A surface built from helices and strands, with exposed nonpolar side chains lying among charged and polar ones, poses a chemical problem: a binder has to cover the greasy parts while replacing the water that polar groups give up. Here that surface belongs to a NIPSNAP domain-containing protein, and the binder is a nanobody. All structures and binding effects described here are computed, and none has been measured.

The target sequence is: MKVIMRTTVKIVPGKMAEYMEVDKKGEAIAIRAGGSPWKRYGCLSGDSSHTLVYDTEFDSLAAMEAFLEKMFADPERQQLIAKSDACIVSHENELLMPMPMH

The starting nanobody is: QVQLQESGGGLVQAGGSLRLSCAASGRGFSIYGMGWFRQAPGKEREFVAAVSMSSGSAYNADSVKGRFTISRDNAKNTVSLQMNSLKPEDTAVYYCAAQVFLIGRSSWRVYWGQGTQVTVSS

Computed backbone of the complex, before any changes:
Amino acid sequence: MKVIMRTTVKIVPGKMAEYMEVDKKGEAIAIRAGGSPWKRYGCLSGDSSHTLVYDTEFDSLAAMEAFLEKMFADPERQQLIAKSDACIVSHENELLMPMPMH
Amino acid sequence: QVQLQESGGGLVQAGGSLRLSCAASGRGFSIYGMGWFRQAPGKEREFVAAVSMSSGSAYNADSVKGRFTISRDNAKNTVSLQMNSLKPEDTAVYYCAAQVFLIGRSSWRVYWGQGTQVTVSS
């Protein structure tokens, strides 16, 4: 069963440029851990100048769990967490699955 | 929310050993991993070691491999860092960190302890 992980991130005002550098490094690490390239979206409405949305796809929940363990095992990923945390006001994730319509 | 309490820091001679401990408390969270970071004056916070609370696998920064060992107590959400063969360059404030992740609501948060000073004299 395919899984989509949607992440909504709110960025500290003034930290967007710093966050985007962290984001680039994070995606590179994610790809070498076997993850899909990130689909990124900005928001057009609300207080949206500091909000980013990401979708990441996995072939299954098991594939997602294996990926997360590889990310945890990566020392560069661990080092990046402290920088990332300093740029983020909040984030949340949703796990989605395709809904067949018959 | 998670509260983290570190202990075990202090002054030690080069070549000596210290054991740091960190206990997590709170409610409403699953802790995915716990670990240690350090920060020397004028430097960025640096990753030291982490352990997955789900798999039990431990991971170390290259600078401390073979010298530091992280271990966990699954039942108490506690991690310890055994620091052997300490060098003056290990001098830093050591911070416990908890990485929280919940499948189904997928929220990553890092919670930090207040820090404990480790000083290695030459």

Numbering is sequential along each chain and follows no antibody scheme. Every mutation is in the nanobody, and each mutant is compared with the parent sequence, meaning the best design so far.

The first mutation is Y59F in CDR2, where the tyrosine hydrogen-bonds to the target's E69 and rests against its F72 and A73. The change is predicted to be harmful. Phenylalanine keeps that packing and adds the target's Q78, but cannot bond to E69. It probably retains the ring's bulk without the hydroxyl's benefit.

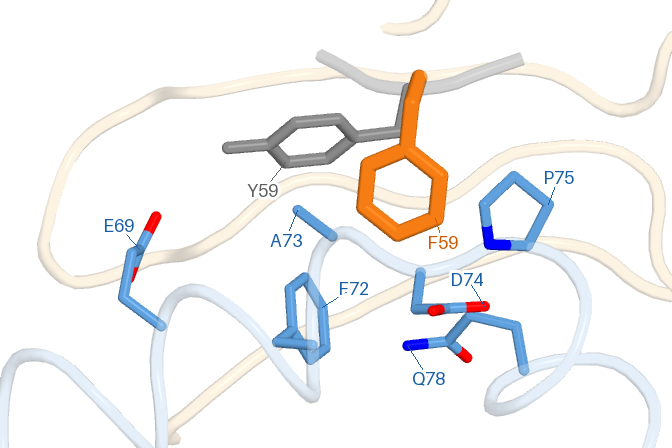
Y59F beside the target's E69, F72, A73 and Q78, with the old side chain gray, the new one orange and target residues blue. Here and below, any dashes link polar atoms that lie close in one sampled model; the discussion ignores those that don't recur across predictions.

G104K, S106I and R109G come together in CDR3. Of the original residues, only S106 has a steady contact, pairing its backbone with that of the target's N93. The combination is predicted to be harmful. I106 lies against the target's L95 instead, K104 finds no partner, and G109 just grazes the target's H91. Lost backbone pairing may matter, although no single mutation can be blamed.

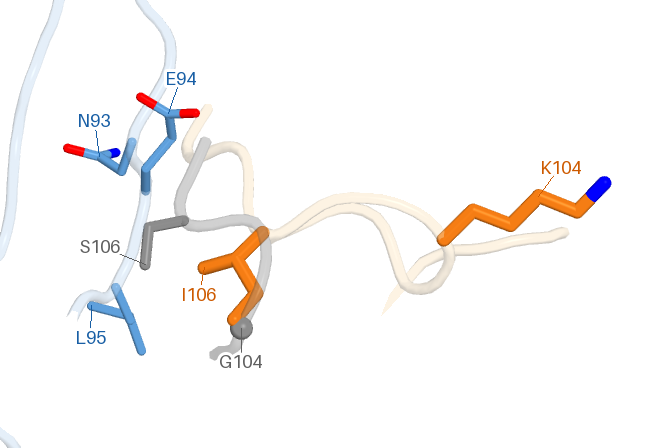
S106I and G104K near the target's N93, E94 and L95.

Y32H alters a CDR1 tyrosine that packs against the target's L68 and F72 and hydrogen-bonds to the backbone of L68 and E69. This mutation is predicted to be harmful. Histidine keeps only the F72 contact, suggesting that its smaller ring cannot span the same stretch of helix.

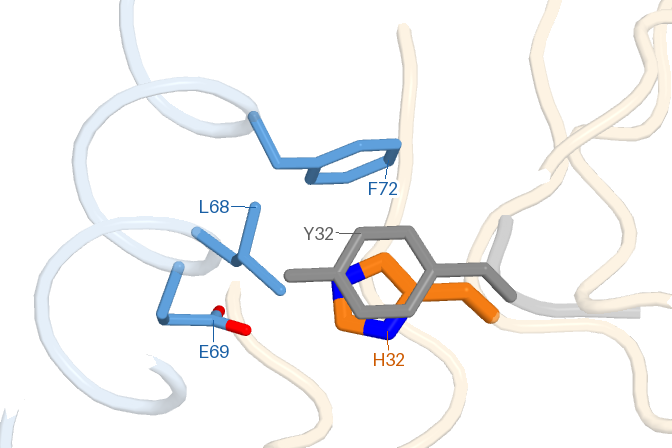
Y32H with the target's L68, E69 and F72.

Y59V returns to the tyrosine that bonds to the target's E69 and covers its F72 and A73. Valine is predicted to be helpful, and this mutant becomes the parent sequence. V59 sits against the target's A73 and P75, where a compact nonpolar group seems to fit better than a ring. The gain comes even though the E69 bond disappears, as do the nanobody's Y32 hydrogen bonds.

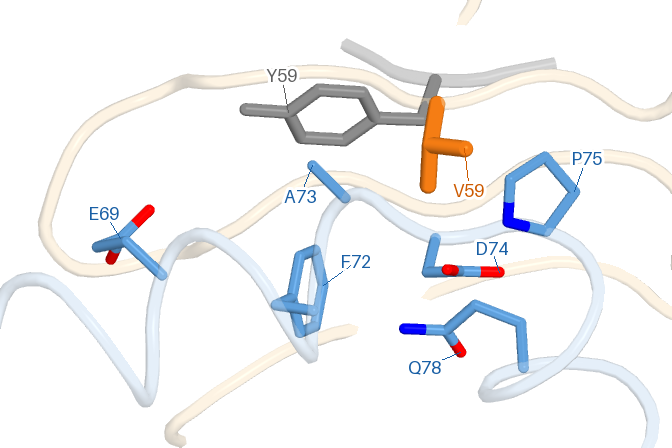
Y59V with the target's E69, F72, A73 and P75.

The next mutant combines G33L in CDR1, A50G in CDR2 and S107Q in CDR3. G33 skims the target's F72, A50 packs against it, and S107 brushes the target's H91 and E92. The set is predicted to be very harmful, and no reliable complex emerges. Crowding or lost packing around F72 is plausible, but the effects cannot be separated.

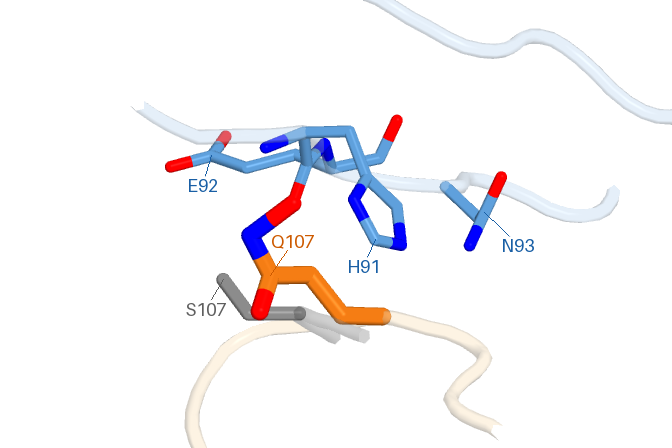
S107Q near the target's H91, E92 and N93.

V59N, Q99D and V110A are tested together. V59 touches the target's A73 and P75; in CDR3, Q99 hydrogen-bonds to the target's R77 and Q78 and leans on its I81, while V110 meets its I81 and D85. These mutations are predicted to be strongly harmful, leaving the binding mode uncertain. Each makes a contacting side chain shorter or more polar, which may weaken the packing.

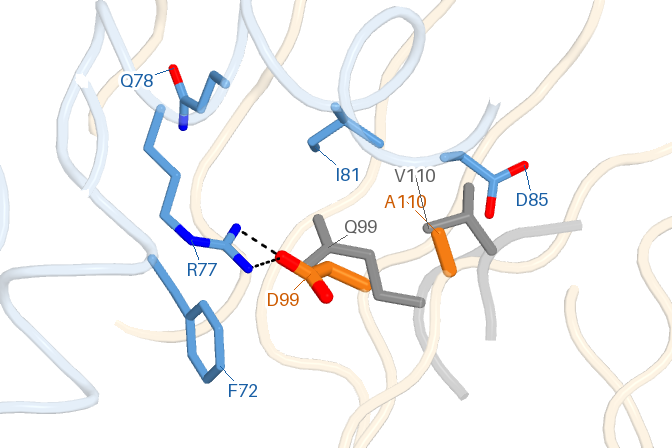
Q99D and V110A among the target's R77, Q78, I81 and D85.

G33R alone replaces the glycine that skims the target's F72. It is predicted to be very harmful, with no dependable placement of the nanobody. Since the mutant containing leucine here also fared badly, there is probably little room for a large side chain.

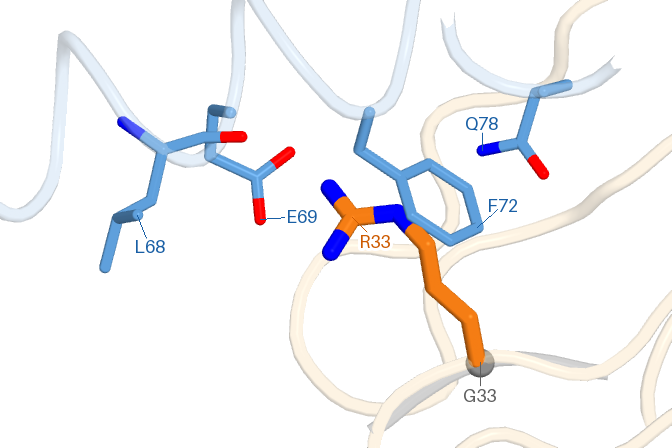
G33R laid onto the parent's pose, near the target's L68, E69, F72 and Q78.

Q99E puts a charge on the glutamine that bonds to the target's R77 and Q78 and touches its I81. The mutation is predicted to be helpful and joins the parent sequence. E99 forms a salt bridge with R77 and still touches I81, while the nanobody's Y32 regains its bond to the target's L68 backbone. Glutamate likely succeeds by offering a complementary charge with the same reach as glutamine.

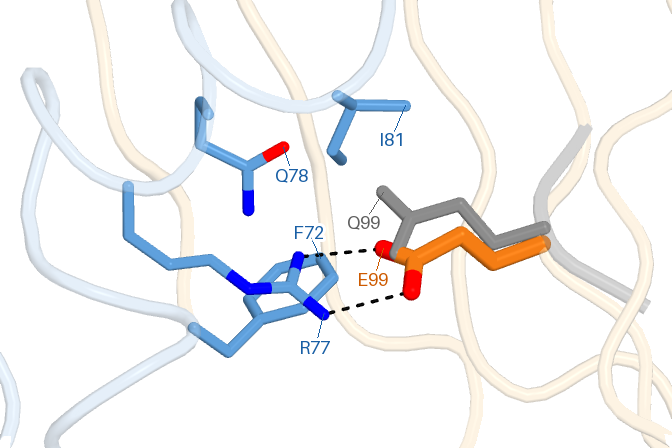
Q99E with the target's R77, Q78 and I81.

S52R in CDR2 arrives with F101L and W108R in CDR3. S52 rests on the target's F72, F101 lightly touches its N93, and W108 packs against its I88 and H91 while pairing backbones with H91. Together they are predicted to be helpful, so all three are carried forward.

R52 forms salt bridges with the target's E65 and E69 and lies along its E69 and F72. L101 and R108 make only glancing contacts, but the nanobody's L102 and I103 now engage the target's N93. Charge pairing on the acidic helix is an attractive explanation, although the shifted CDR3 contacts may also contribute.

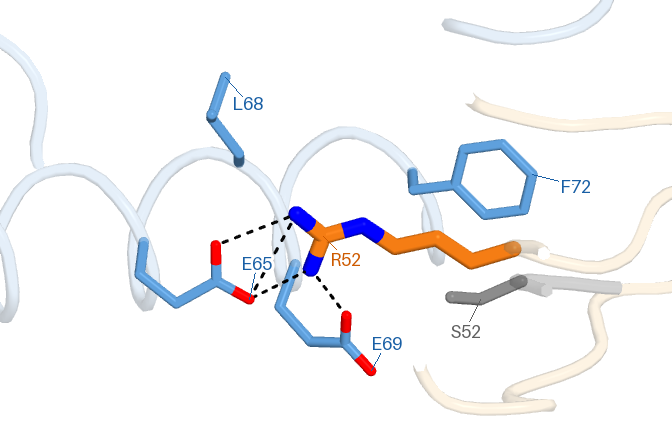
S52R with the target's E65, E69 and F72.

V59Y restores the original tyrosine where valine now contacts the target's F72, A73, P75 and Q78. In this background, the reversion is predicted to be very harmful. Tyrosine recovers its bond to the target's E69 but gives up P75 and Q78, and several CDR3 contacts with the target's strand vanish. The ring may force a less favorable seating of the whole nanobody.

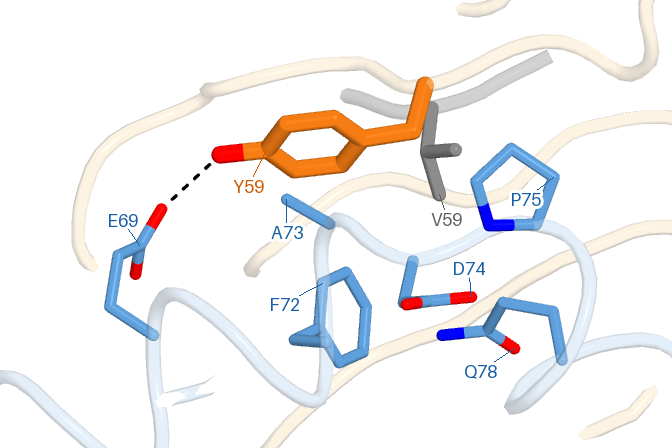
V59Y with the target's E69, F72, P75 and Q78.

Another mutant carries Y32M, S55T and E99D. Y32 bonds to the target's L68 backbone and packs against its F72, S55 in CDR2 bonds to its E69, and E99 pairs with its R77. The trio is predicted to be strongly harmful. M32 has no stable contact and T55 hardly reaches E69, although D99 keeps the salt bridge. The damage may be spread across several positions.

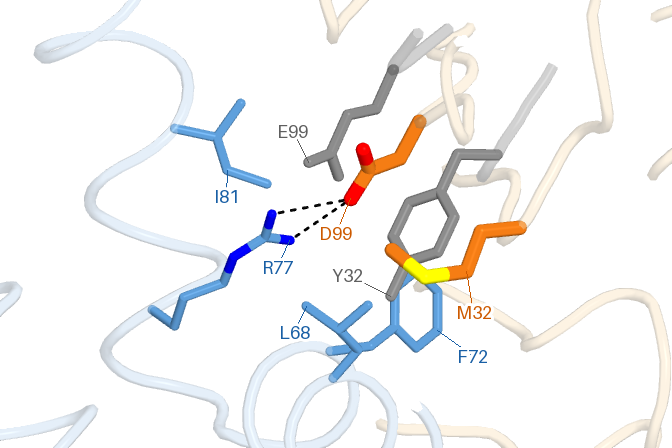
E99D and Y32M with the target's L68, F72 and R77.

E99D by itself shortens the side chain that pairs with the target's R77 by one methylene. Even this is predicted to be very harmful, and the complex no longer has a reliable geometry. Aspartate reached R77 in the preceding mutant, so the bridge is possible, but making it may pull the nanobody out of its best position.

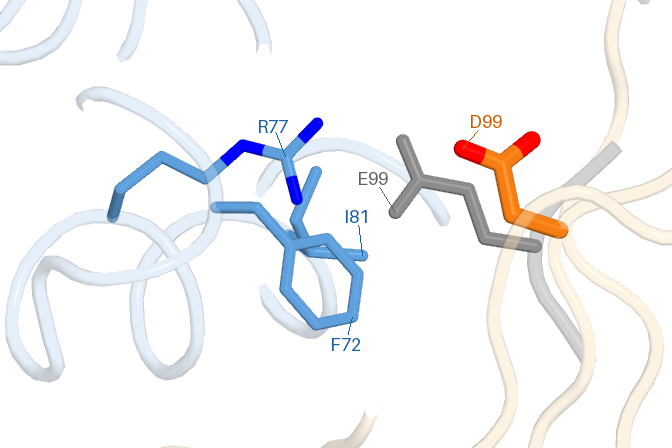
E99D laid onto the parent's pose, near the target's F72, R77 and I81.

R52G removes the side chain that bridges to the target's E65 and E69 and packs against its F72. The loss is predicted to be harmful. Glycine retains only a faint contact with F72, which supports a contribution from arginine itself, although the added backbone flexibility could also be costly.

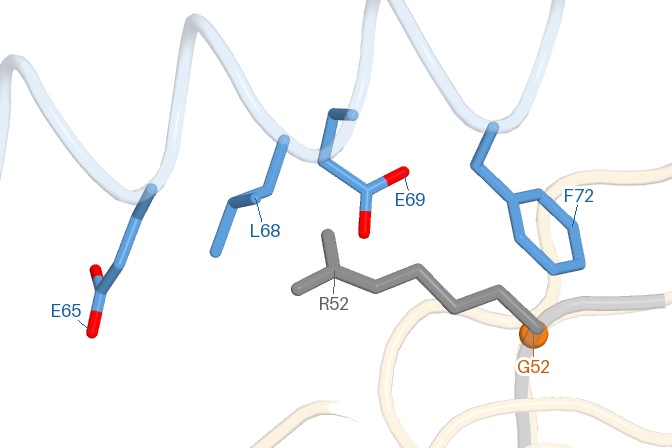
R52G with the target's E65, E69 and F72.

R109S changes a CDR3 arginine that lies against the target's I88 and H91, close to the like charge of its R77. Serine is predicted to be very harmful, and no trustworthy complex results. The long side chain's packing, or its role in shaping the loop, apparently outweighs any repulsion.

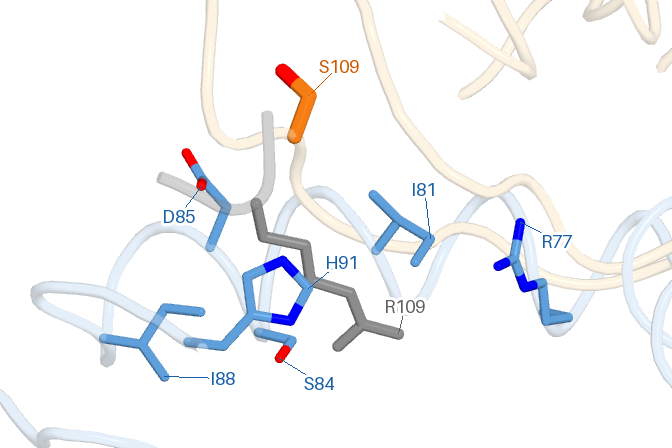
R109S laid onto the parent's pose, near the target's R77, I88 and H91.

A50S adds a hydroxyl to the alanine that sits against the target's F72. This is predicted to be harmful. Serine keeps the contact and gains a hydrogen bond to the target's Q78, but several CDR3 contacts with the target's N93 disappear. The new bond may not repay the cost of burying a polar group beside an aromatic ring.

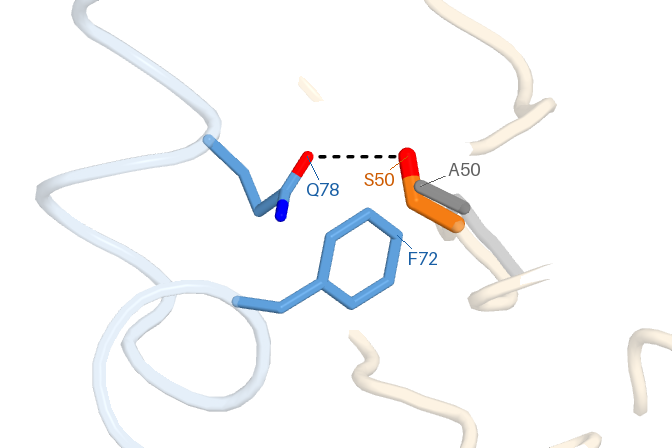
A50S with the target's F72 and Q78.

Y32R replaces the tyrosine that bonds to the target's L68 backbone and packs against its F72. Arginine is predicted to be strongly harmful. It makes no lasting contact with the target, and CDR3 rearranges its bonds along the strand. As with histidine and methionine, the likely shortfall is the reach and broad face of the tyrosine ring.

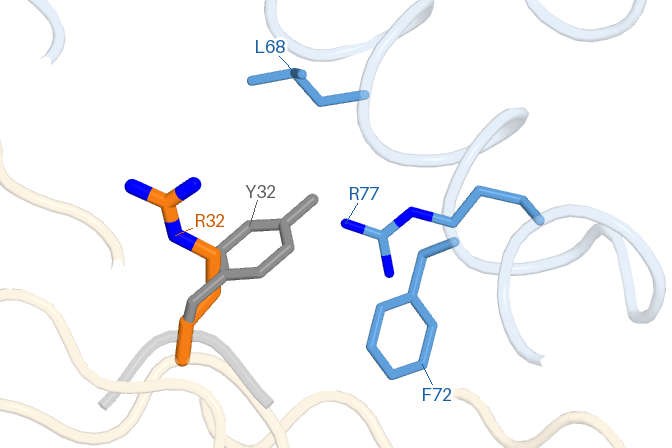
Y32R with the target's L68, F72 and R77.

R52Y, V59Y and V110I are then combined. R52 bridges to the target's E65 and E69, V59 covers its F72, A73, P75 and Q78, and V110 packs against its D85 and bonds to it through the backbone. This mutant is predicted to be very harmful. Y52 trades the salt bridges for a hydrogen bond to E65, Y59 again misses P75 and Q78, and I110 adds packing on the target's I81 but loses the backbone bond. V59Y was very costly alone, so the other mutations are hard to judge.

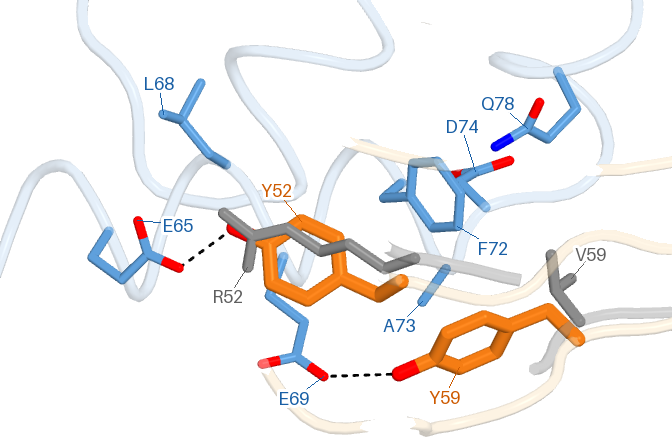
R52Y and V59Y with the target's E65, E69, F72 and A73.

S57P in CDR2 is joined by G104S and R108G in CDR3. S57 hydrogen-bonds to the target's E69, G104 pairs its backbone with the target's N93, and R108 only brushes the target's D85, V89 and H91. The group is predicted to be strongly harmful. G108 gains a backbone bond to H91, but P57 loses contact, S104 merely grazes N93, and the nanobody's S55 also releases E69. Disturbing both loops at once probably accounts for the decline.

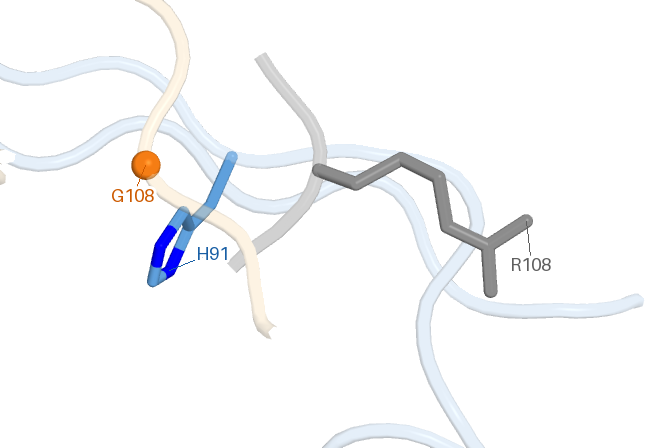
R108G near the target's H91, with the parent laid onto the new pose.

The best design overall carries S52R, Y59V, Q99E, F101L and W108R. It is predicted to bind far better than the starting nanobody, and its modelled interface is confident.

Its sequence is: QVQLQESGGGLVQAGGSLRLSCAASGRGFSIYGMGWFRQAPGKEREFVAAVRMSSGSAVNADSVKGRFTISRDNAKNTVSLQMNSLKPEDTAVYYCAAEVLLIGRSSRRVYWGQGTQVTVSS

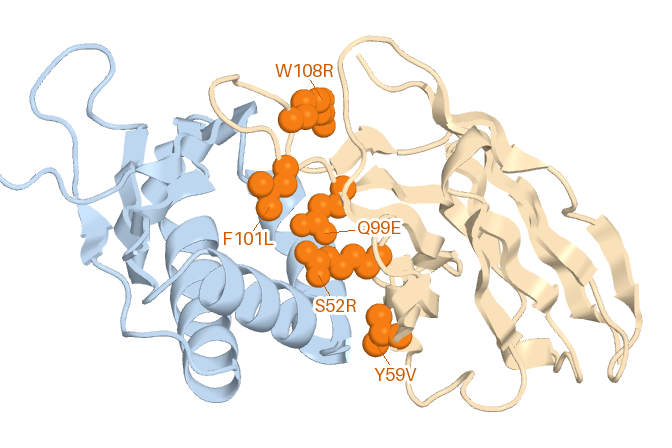
The whole final complex, with the target pale blue, the nanobody pale orange and side chains that differ from the start as orange spheres.

For this target, the predictions favor close nonpolar packing around its F72, A73 and P75, supplied by the nanobody's Y32, A50 and compact V59, with glycine left at position 33. They favor matched charges nearby: the nanobody's R52 against the target's E65 and E69, supported by hydrogen bonds from S55 and S57, and a full-length glutamate at nanobody position 99 against the target's R77. CDR3 is best left to bond along the target's H91 and N93, with the nanobody's R109 resting on the target's I88 and H91. The framework residues F37, R45, F47 and W112 also contact the target, but were never varied.

The predictions disfavor an aromatic ring at nanobody position 59, a large side chain at 33, a hydroxyl at 50, the tested replacements for Y32, and shortening R52, E99 or R109. An extra hydrogen bond is not expected to help if it costs the surrounding fit.